User: The target is protein roadkill-like from Episyrphus balteatus.

Target sequence: MFEHEMEEQQSSRVVITDVDHEVLQEMLQYIYTGQSPNIEKMANHLFVAADKYALEQLKLLSEEALFLGLSIETVAETLVLADMHSAHQLKVKTIEFFKSHANEVLKTSEWKNLAKTNPTLLVEALEALIEQNDNDHLQDCMDDQAGTTKS

Starting minibinder: MSKRLEAIRQVIRLILEFGDEEAIIELYVAIQYMERGGVSKEEADRIYEEASKGDYERYRREAEEFLAELEAELEALQ

In silico complex, binder last:
Amino acid sequence: MFEHEMEEQQSSRVVITDVDHEVLQEMLQYIYTGQSPNIEKMANHLFVAADKYALEQLKLLSEEALFLGLSIETVAETLVLADMHSAHQLKVKTIEFFKSHANEVLKTSEWKNLAKTNPTLLVEALEALIEQNDNDHLQDCMDDQAGTTKS
Amino acid sequence: MSKRLEAIRQVIRLILEFGDEEAIIELYVAIQYMERGGVSKEEADRIYEEASKGDYERYRREAEEFLAELEAELEALQ
Repeated sequence: MFEHEMEEQQSSRVVITDVDHEVLQEMLQYIYTGQSPNIEKMANHLFVAADKYALEQLKLLSEEALFLGLSIETVAETLVLADMHSAHQLKVKTIEFFKSHANEVLKTSEWKNLAKTNPTLLVEALEALIEQNDNDHLQDCMDDQAGTTKS
Repeated sequence: MSKRLEAIRQVIRLILEFGDEEAIIELYVAIQYMERGGVSKEEADRIYEEASKGDYERYRREAEEFLAELEAELEALQ
């Protein structure tokens, strides 16, 4: 006799109308088997769904997949997701990726849209550019500029 | 270095163009960090408190002035 509440089914029925069928199927596979074989292709959607339904291990797996999939085109969305869903480690890693690829990322429409929707995240990105390893180097370059011809 | 300063310039421009009041205040604090080599927690808290009382337009103007100086420095490096 099954005595568990059908809370997930009832909660799924109410909320699942807004979740894509493919994502729901992956979530259910994870719940039943502990495996998410298609996580790489839907990591962003699984991350949001896992946070919403308190599937902590799936959320961590999705965070790892989002990190491994970081690119010039995905960094803006991943930063928003990490901030919105309180994924601190993913946020730090995403900002480090931005620092390493900043001039390329800044040219993307995705990053420009980030400025419109989440401008305080741009301040965090700015702070990371200011606080890089070479703070002494930045000052030294300015002192050298004053003492030498233009390079 | 020049690429880093260029990225800083572009991020500041986007914040000034699209940022809300909170983002502009945070931008001003970040600029103080850059200019002074740091900002104490007490200084940051004071700036946020003053801005909540309506000093936002001053901080926006000062951030715009910093951007203009940075752009002039980048031109000089070319």

Expert: All structures and outcomes discussed here come from computation, not from experiment.

User: Is the binder variant A7V+E26D predicted to weaken the interaction with the target?

Expert: Yes, the predicted interaction weakens. In binder helix 1, V7 keeps alanine's contact with target L129 and adds A102 and L106. In helix 2, the shorter D26 keeps target V123 but loses T120. Hydrogen bonds from binder K3 to target N103 and from binder R4 to target I130 and Q132 also disappear, perhaps outweighing the added packing. The starting design remains the reference, the basis for edits and comparisons.

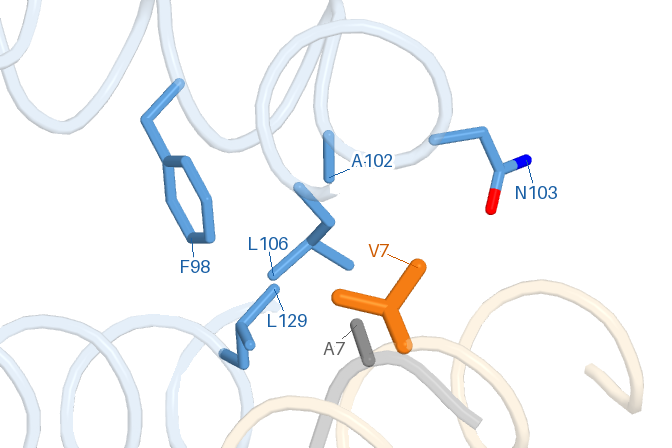
A7V near target A102, L106 and L129, with the old side chain gray, the new one orange and target residues blue. Dashes in these pictures mark polar contacts in a single prediction; the text goes by what most predictions agree on, which may be fewer bonds.

User: Would A7T+F18S be a gain or a loss for binding?

Expert: A large predicted loss. In the reference, binder A7 rests against target L129, and binder F18 against target A115 and K116. The variant cannot be placed reliably, so its contacts are unknown. Both edits put polar groups where nonpolar ones pack, which may be the cost.

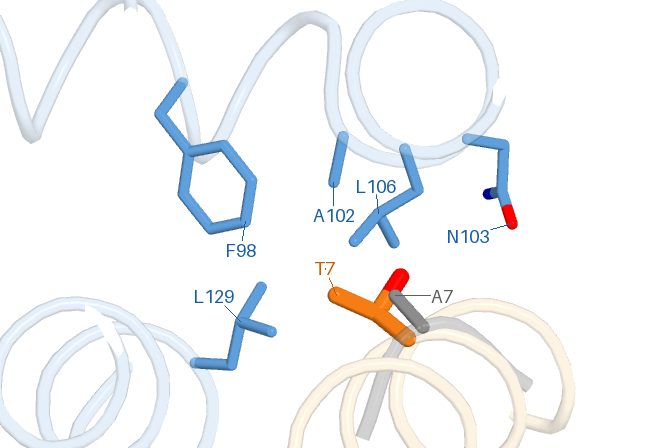
A7T, overlaid on the reference pose, near target A102, L106 and L129.

User: Does E6M+F18Y+A23R+L77F compromise recognition of the target?

Expert: Yes, predicted recognition is severely compromised, and no dependable binding arrangement emerges. Binder A23 originally sits against target P119, where arginine may be too bulky, while F18Y adds a hydroxyl near target A115 and K116. Binder E6 only grazes target N103 and binder L77 has no lasting contact, but neither edit can be cleared.

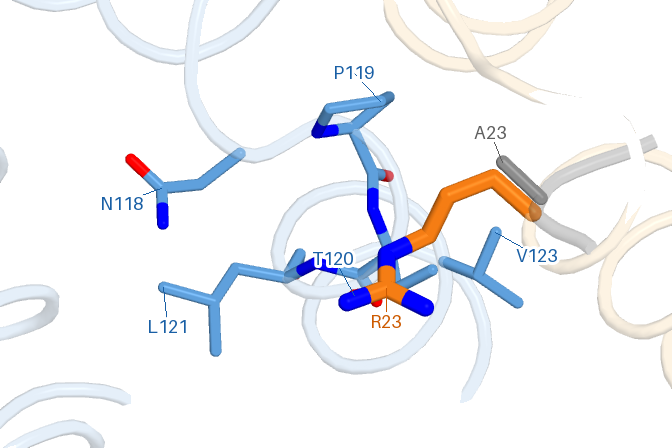
A23R, overlaid on the reference pose, near target P119, T120 and V123.

User: Is A7Y+V11F predicted to improve on the reference?

Expert: No, it is a large step backward in the predictions. Binder A7 and V11 fit against a hydrophobic patch formed by target L106, L122, L126 and L129. Aromatic rings a helical turn apart could crowd that fit, though there is no trustworthy model of the variant complex to confirm it.

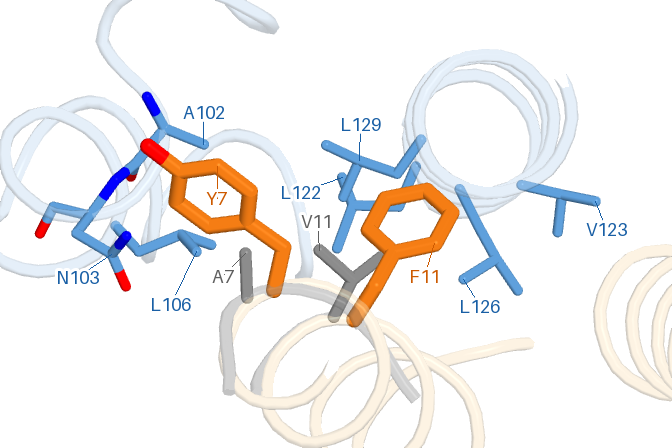
A7Y+V11F, overlaid on the reference pose, near target L106, L122, L126 and L129.

User: Describe the predicted binding consequence of F18K+L77P or two.

Expert: Steep decline. The variant finds no convincing position on the target. F18K replaces a ring lying against target A115 and K116 with a positive charge, which K116 may repel. Binder L77 makes no stable target contact, but proline there could disturb the end of helix 4.

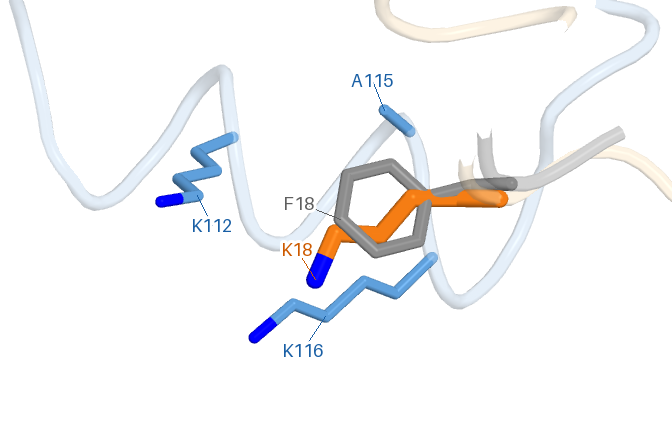
F18K, overlaid on the reference pose, near target K112, A115 and K116.

User: Quick check on E22R+L27I: gain, loss, or wash?

Expert: Loss, and predicted to be large. Binder positions 22 and 26 both let go of target T120. Binder I27 settles against target L126, where leucine only brushes V123 and L126. The branched isoleucine may alter how helix 2 sits, but the two edits are not separated here.

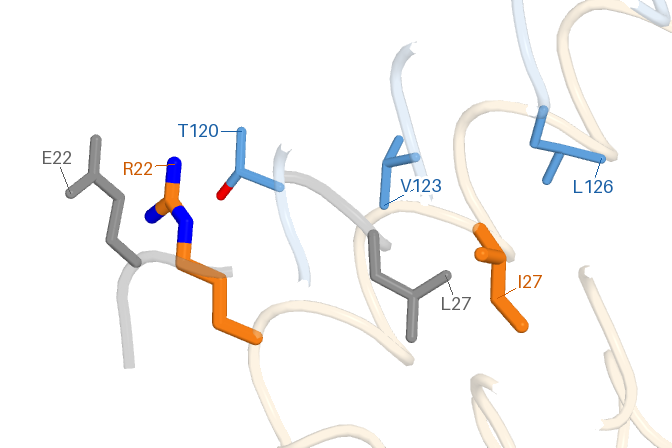
E22R+L27I with target T120, V123 and L126.

User: Does K3Q+I15W+A23V+A76Y weaken the interaction?

Expert: Yes, the predicted interaction weakens greatly, leaving no reliable pose. In the reference, binder I15 fits against target L122 and V123, and binder A23 against target P119, so enlarging both may overfill this area. Binder K3 bonds to target N103 through the backbone, and binder A76 has no regular contact.

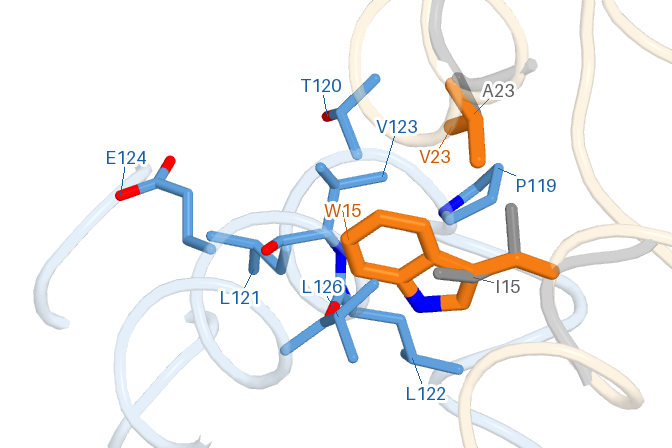
I15W+A23V, overlaid on the reference pose, near target P119, L122 and V123.

User: Would K3E+L14M+E22R+E35L be a gain or a loss?

Expert: A predicted gain. Binder L14 contacts only target L122, whereas the longer, flexible M14 also reaches target L106, W111 and A115. That is a plausible source of the gain, though it is not isolated. Binder E3 keeps the backbone hydrogen bond to target N103, position 35 has no consistent contact before or after, and binder R4 loses its bond to target Q132. Binder R22 holds target T120 this time, so arginine there need not be harmful. All four edits carry forward into the new reference.

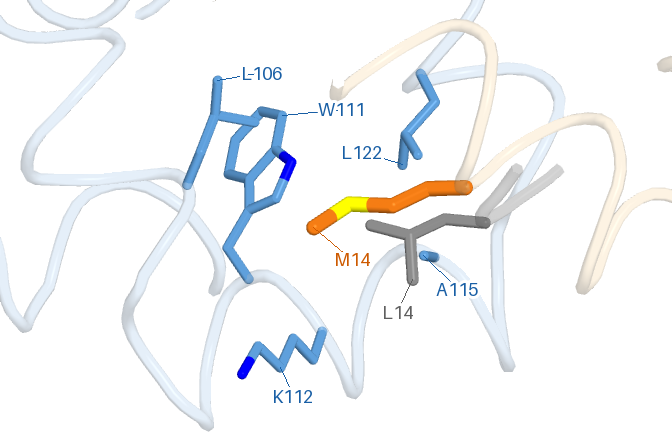
L14M with target L106, W111, A115 and L122.

User: Does Q32E+M34S+E69W+E73L compromise recognition?

Expert: No, predicted recognition is essentially unaffected. Binder S34 retains methionine's contact with target I130, and position 32 stays off the interface. In helix 4, W69 and L73 newly meet target M142, as does binder L5. The extra hydrophobic contacts bring no net benefit, so the reference stays.

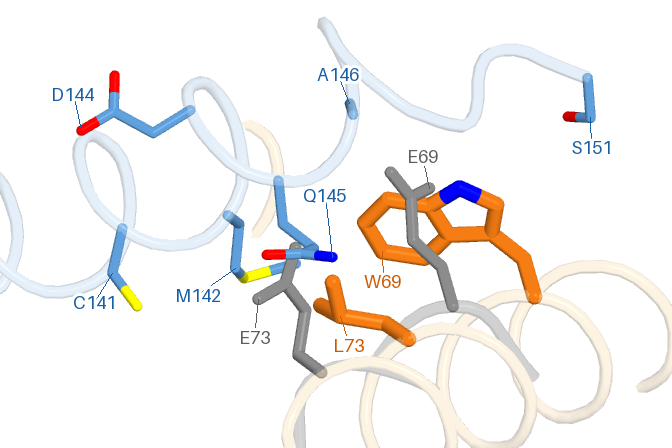
E69W+E73L near target C141, M142 and Q145.

User: Is L5M+V11F+L27M+Y33T an improvement on the reference?

Expert: No, it is predicted to be much worse. Binder F11 adds target F98, W111 and A125 to valine's contacts, binder M5 reaches target H137 and L138, and binder M27 leans on target L126. Yet the binder moves, with A7, I12 and M14 losing target L129, L126 and A115, respectively. Binder T33 also gives up tyrosine's light touch on target I130 and E131. Both variants containing V11F fare badly, suggesting that the ring pushes helix 1 out of place.

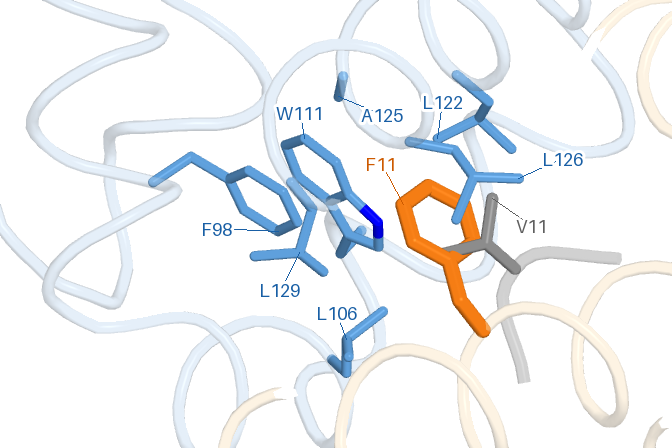
V11F with target F98, L106, W111, L122 and L126.

User: Sum up the predicted binding consequence of M14V+I15F+Y33I+M34F.

Expert: Sharp decline, with no credible model of the complex. Valine probably cannot span target L106, W111, A115 and L122 as binder M14 does, and phenylalanine at 15 may crowd target L122 and V123. Binder positions 33 and 34, both near target I130 in the reference, could contribute too.

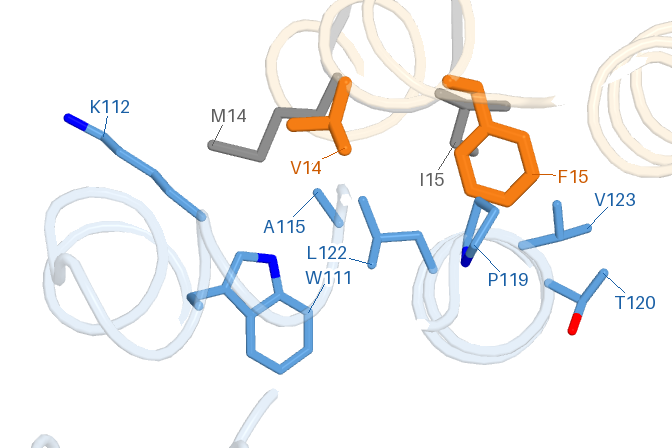
M14V+I15F, overlaid on the reference pose, near target W111, A115, L122 and V123.

User: I8T+E73R: gain, loss, or wash?

Expert: Loss, by prediction. Binder position 73, previously unengaged, now forms a salt bridge with target D144 and a hydrogen bond to the backbone of target C141. But binder I8 covers target L126 and L129, while the smaller, polar T8 keeps only L126. New polar bonds at the edge apparently do not repay lost central packing.

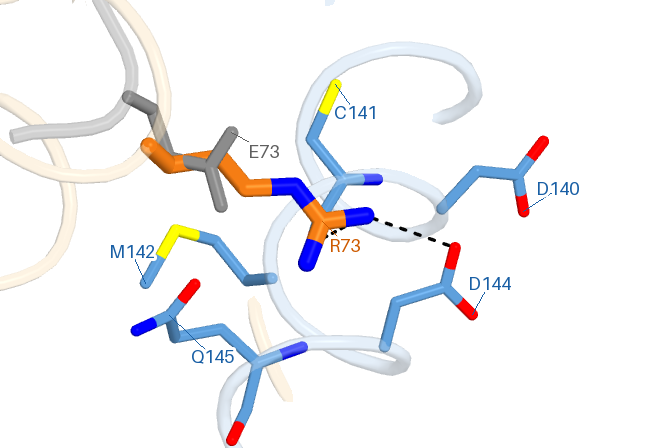
E73R with target C141, D144 and Q145.

User: Does M1S+E3R+V11A+E69R weaken the interaction?

Expert: No, the predicted interaction is about the same. Binder R3 gains a salt bridge with target E104, and binder R4 recovers its bond to target Q132. Meanwhile binder A11 keeps only target L126, and both it and binder M14 lose target L106 and L122. Binder S1 and R69 make little or no contact. Better charge pairing may offset poorer packing, and the reference is unchanged.

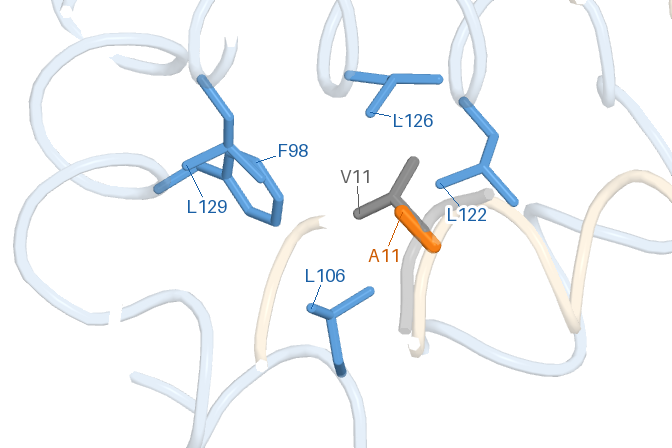
V11A near target L106, L122 and L126.

User: Would L5F+I12V+E65G+L70E be a gain or a loss?

Expert: A large predicted loss. Binder F5 picks up target H137 and L138, and binder V12 still meets target L126, but binder M14 loses target L122. These changes hardly explain so large a drop. Positions 65 and 70 lack stable target contacts before and after, though glycine and a new charge might destabilize helix 4.

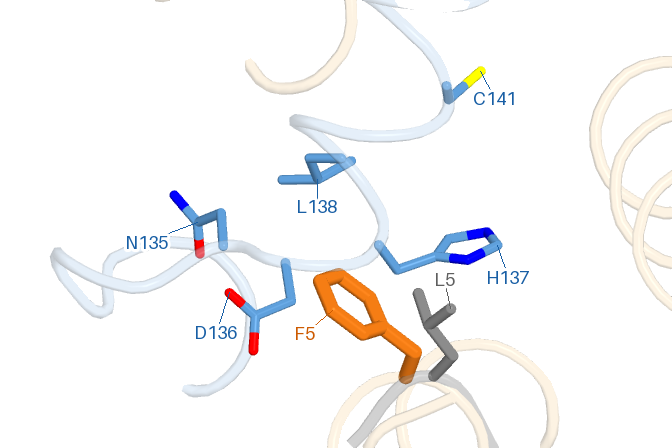
L5F near target H137, L138 and C141.

User: Does E3R+E26K compromise recognition?

Expert: No, predicted recognition improves. Binder R3 keeps the backbone bond to target N103 and replaces a like charge near target E104 with a salt bridge. Binder K26 lies along target T120 and V123, where glutamate meets only V123. Binder R4 also regains its bond to target Q132, and binder I15 adds target L126. The same salt bridge appears in the roughly neutral variant containing V11A, so it may pay off when central packing is intact, although E26K could also supply the gain. Both edits join the reference.

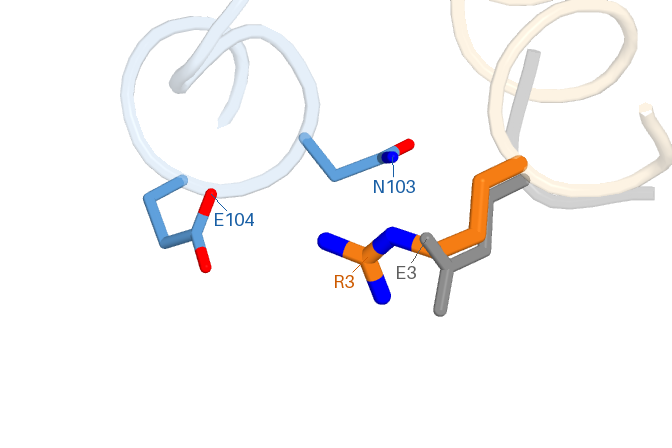
E3R with target N103 and E104.

User: Is E6D+I8V+I12V+K26I predicted to improve on that reference?

Expert: No, it is a major step backward, and its placement is uncertain. Binder I8 and I12 both cover target L126, with I8 also on target L129, so shortening both may leave a gap. K26I changes the side chain lying along target T120 and V123, and E6D puts a poorer helix former beside target N103. Any of these may contribute.

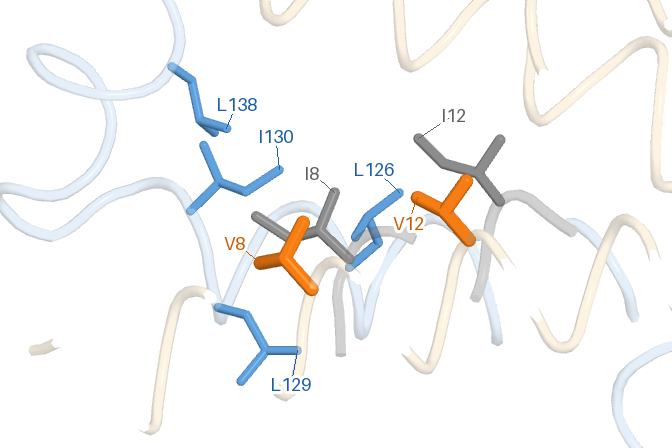
I8V+I12V near target L126, L129 and I130.

User: What is the predicted binding consequence of R3K+R4Y+G19N+Y33D?

Expert: Negligible. Binder K3 loses the salt bridge to target E104. Binder Y4 trades arginine's hydrogen bonds and its salt bridge to target D134 for packing against target Q132 and N133. Binder D33 leaves target I130, and binder N19 loses a faint touch on target P119. The binder repositions, bringing its L5 and I8 against target N133, which may compensate. The reference stands.

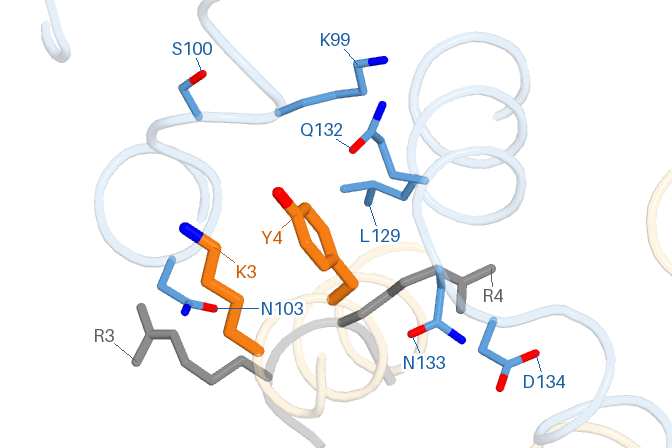
R3K+R4Y near target N103, Q132, N133 and D134.

User: Quick check on Q10K+V11N+A30L+F66V: gain, loss, or wash?

Expert: A heavy predicted loss. Binder N11 hydrogen-bonds to target W111 and the backbone of target L122, but burying an amide in valine's place among leucines is probably costly. Binder L30 presses on target L126, E127 and I130, which alanine only skims, and may drive the accompanying change in pose. Binder V66 loses phenylalanine's contact with target M142, while position 10 remains marginal.

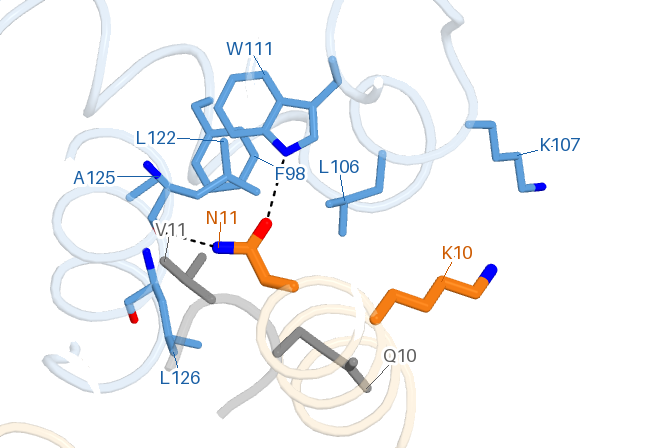
Q10K+V11N with target L106, K107, W111 and L122.

User: Does I15M+R22Q+L35F+A72L weaken the interaction?

Expert: Yes, it is predicted to weaken it. Binder M15 keeps target L122 and V123 but loses L126, and binder Q22 releases target T120. Binder M14 and Y33 also lose target L122 and I130, respectively. Binder F35 newly engages target I130, L138, Q139 and M142, seemingly too little to compensate, and position 72 stays unengaged.

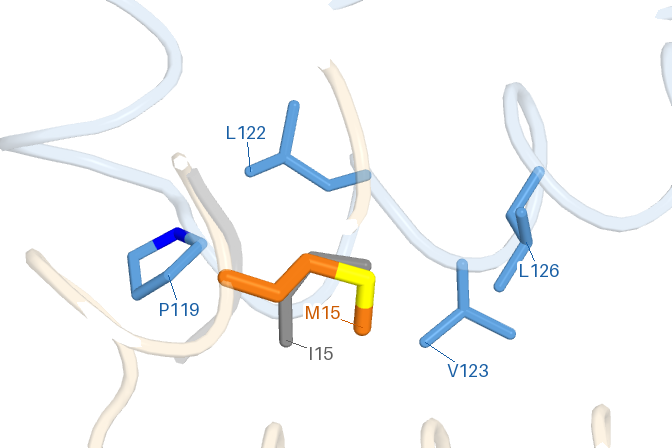
I15M with target L122, V123 and L126.

User: Which design comes out best, and what does this target want from a binder?

Expert: The best predicted design is the starting binder with K3R+L14M+E22R+E26K+E35L, and its interface is modelled with confidence.

Final sequence: MSRRLEAIRQVIRMILEFGDERAIIKLYVAIQYMLRGGVSKEEADRIYEEASKGDYERYRREAEEFLAELEAELEALQ

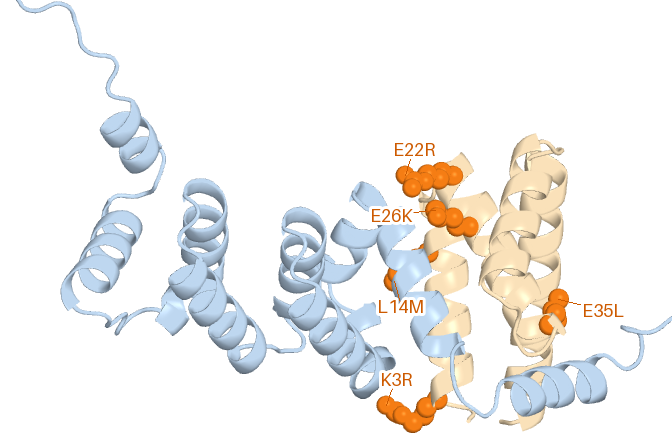
The final complex, with the target pale blue, the binder pale orange and side chains that differ from the start as orange spheres.

The predictions favor a closely fitted hydrophobic face on binder helix 1: small A7, medium V11, and isoleucines at 8, 12 and 15, against target L106, L122, V123, L126 and L129. Flexible binder M14 extends that face to target W111 and A115, and binder F18 covers target A115 and K116.

Around this center, they favor long, positive side chains. Binder R3 and R4 pair with target E104 and D134, although one repositioned variant does about as well without those pairs. Binder R22 and K26 lie against target T120, beside small binder A23 on target P119.

Since edits always come in groups, the cautions are inferences. The predictions disfavor variants with aromatic rings at binder 7, 11 or 15, polar groups at 8, 11 or 18, larger residues at 23, or helix breakers in helix 4. Extra contacts around target M142 and D144 bring no net predicted gain, so preserving the central packing comes first.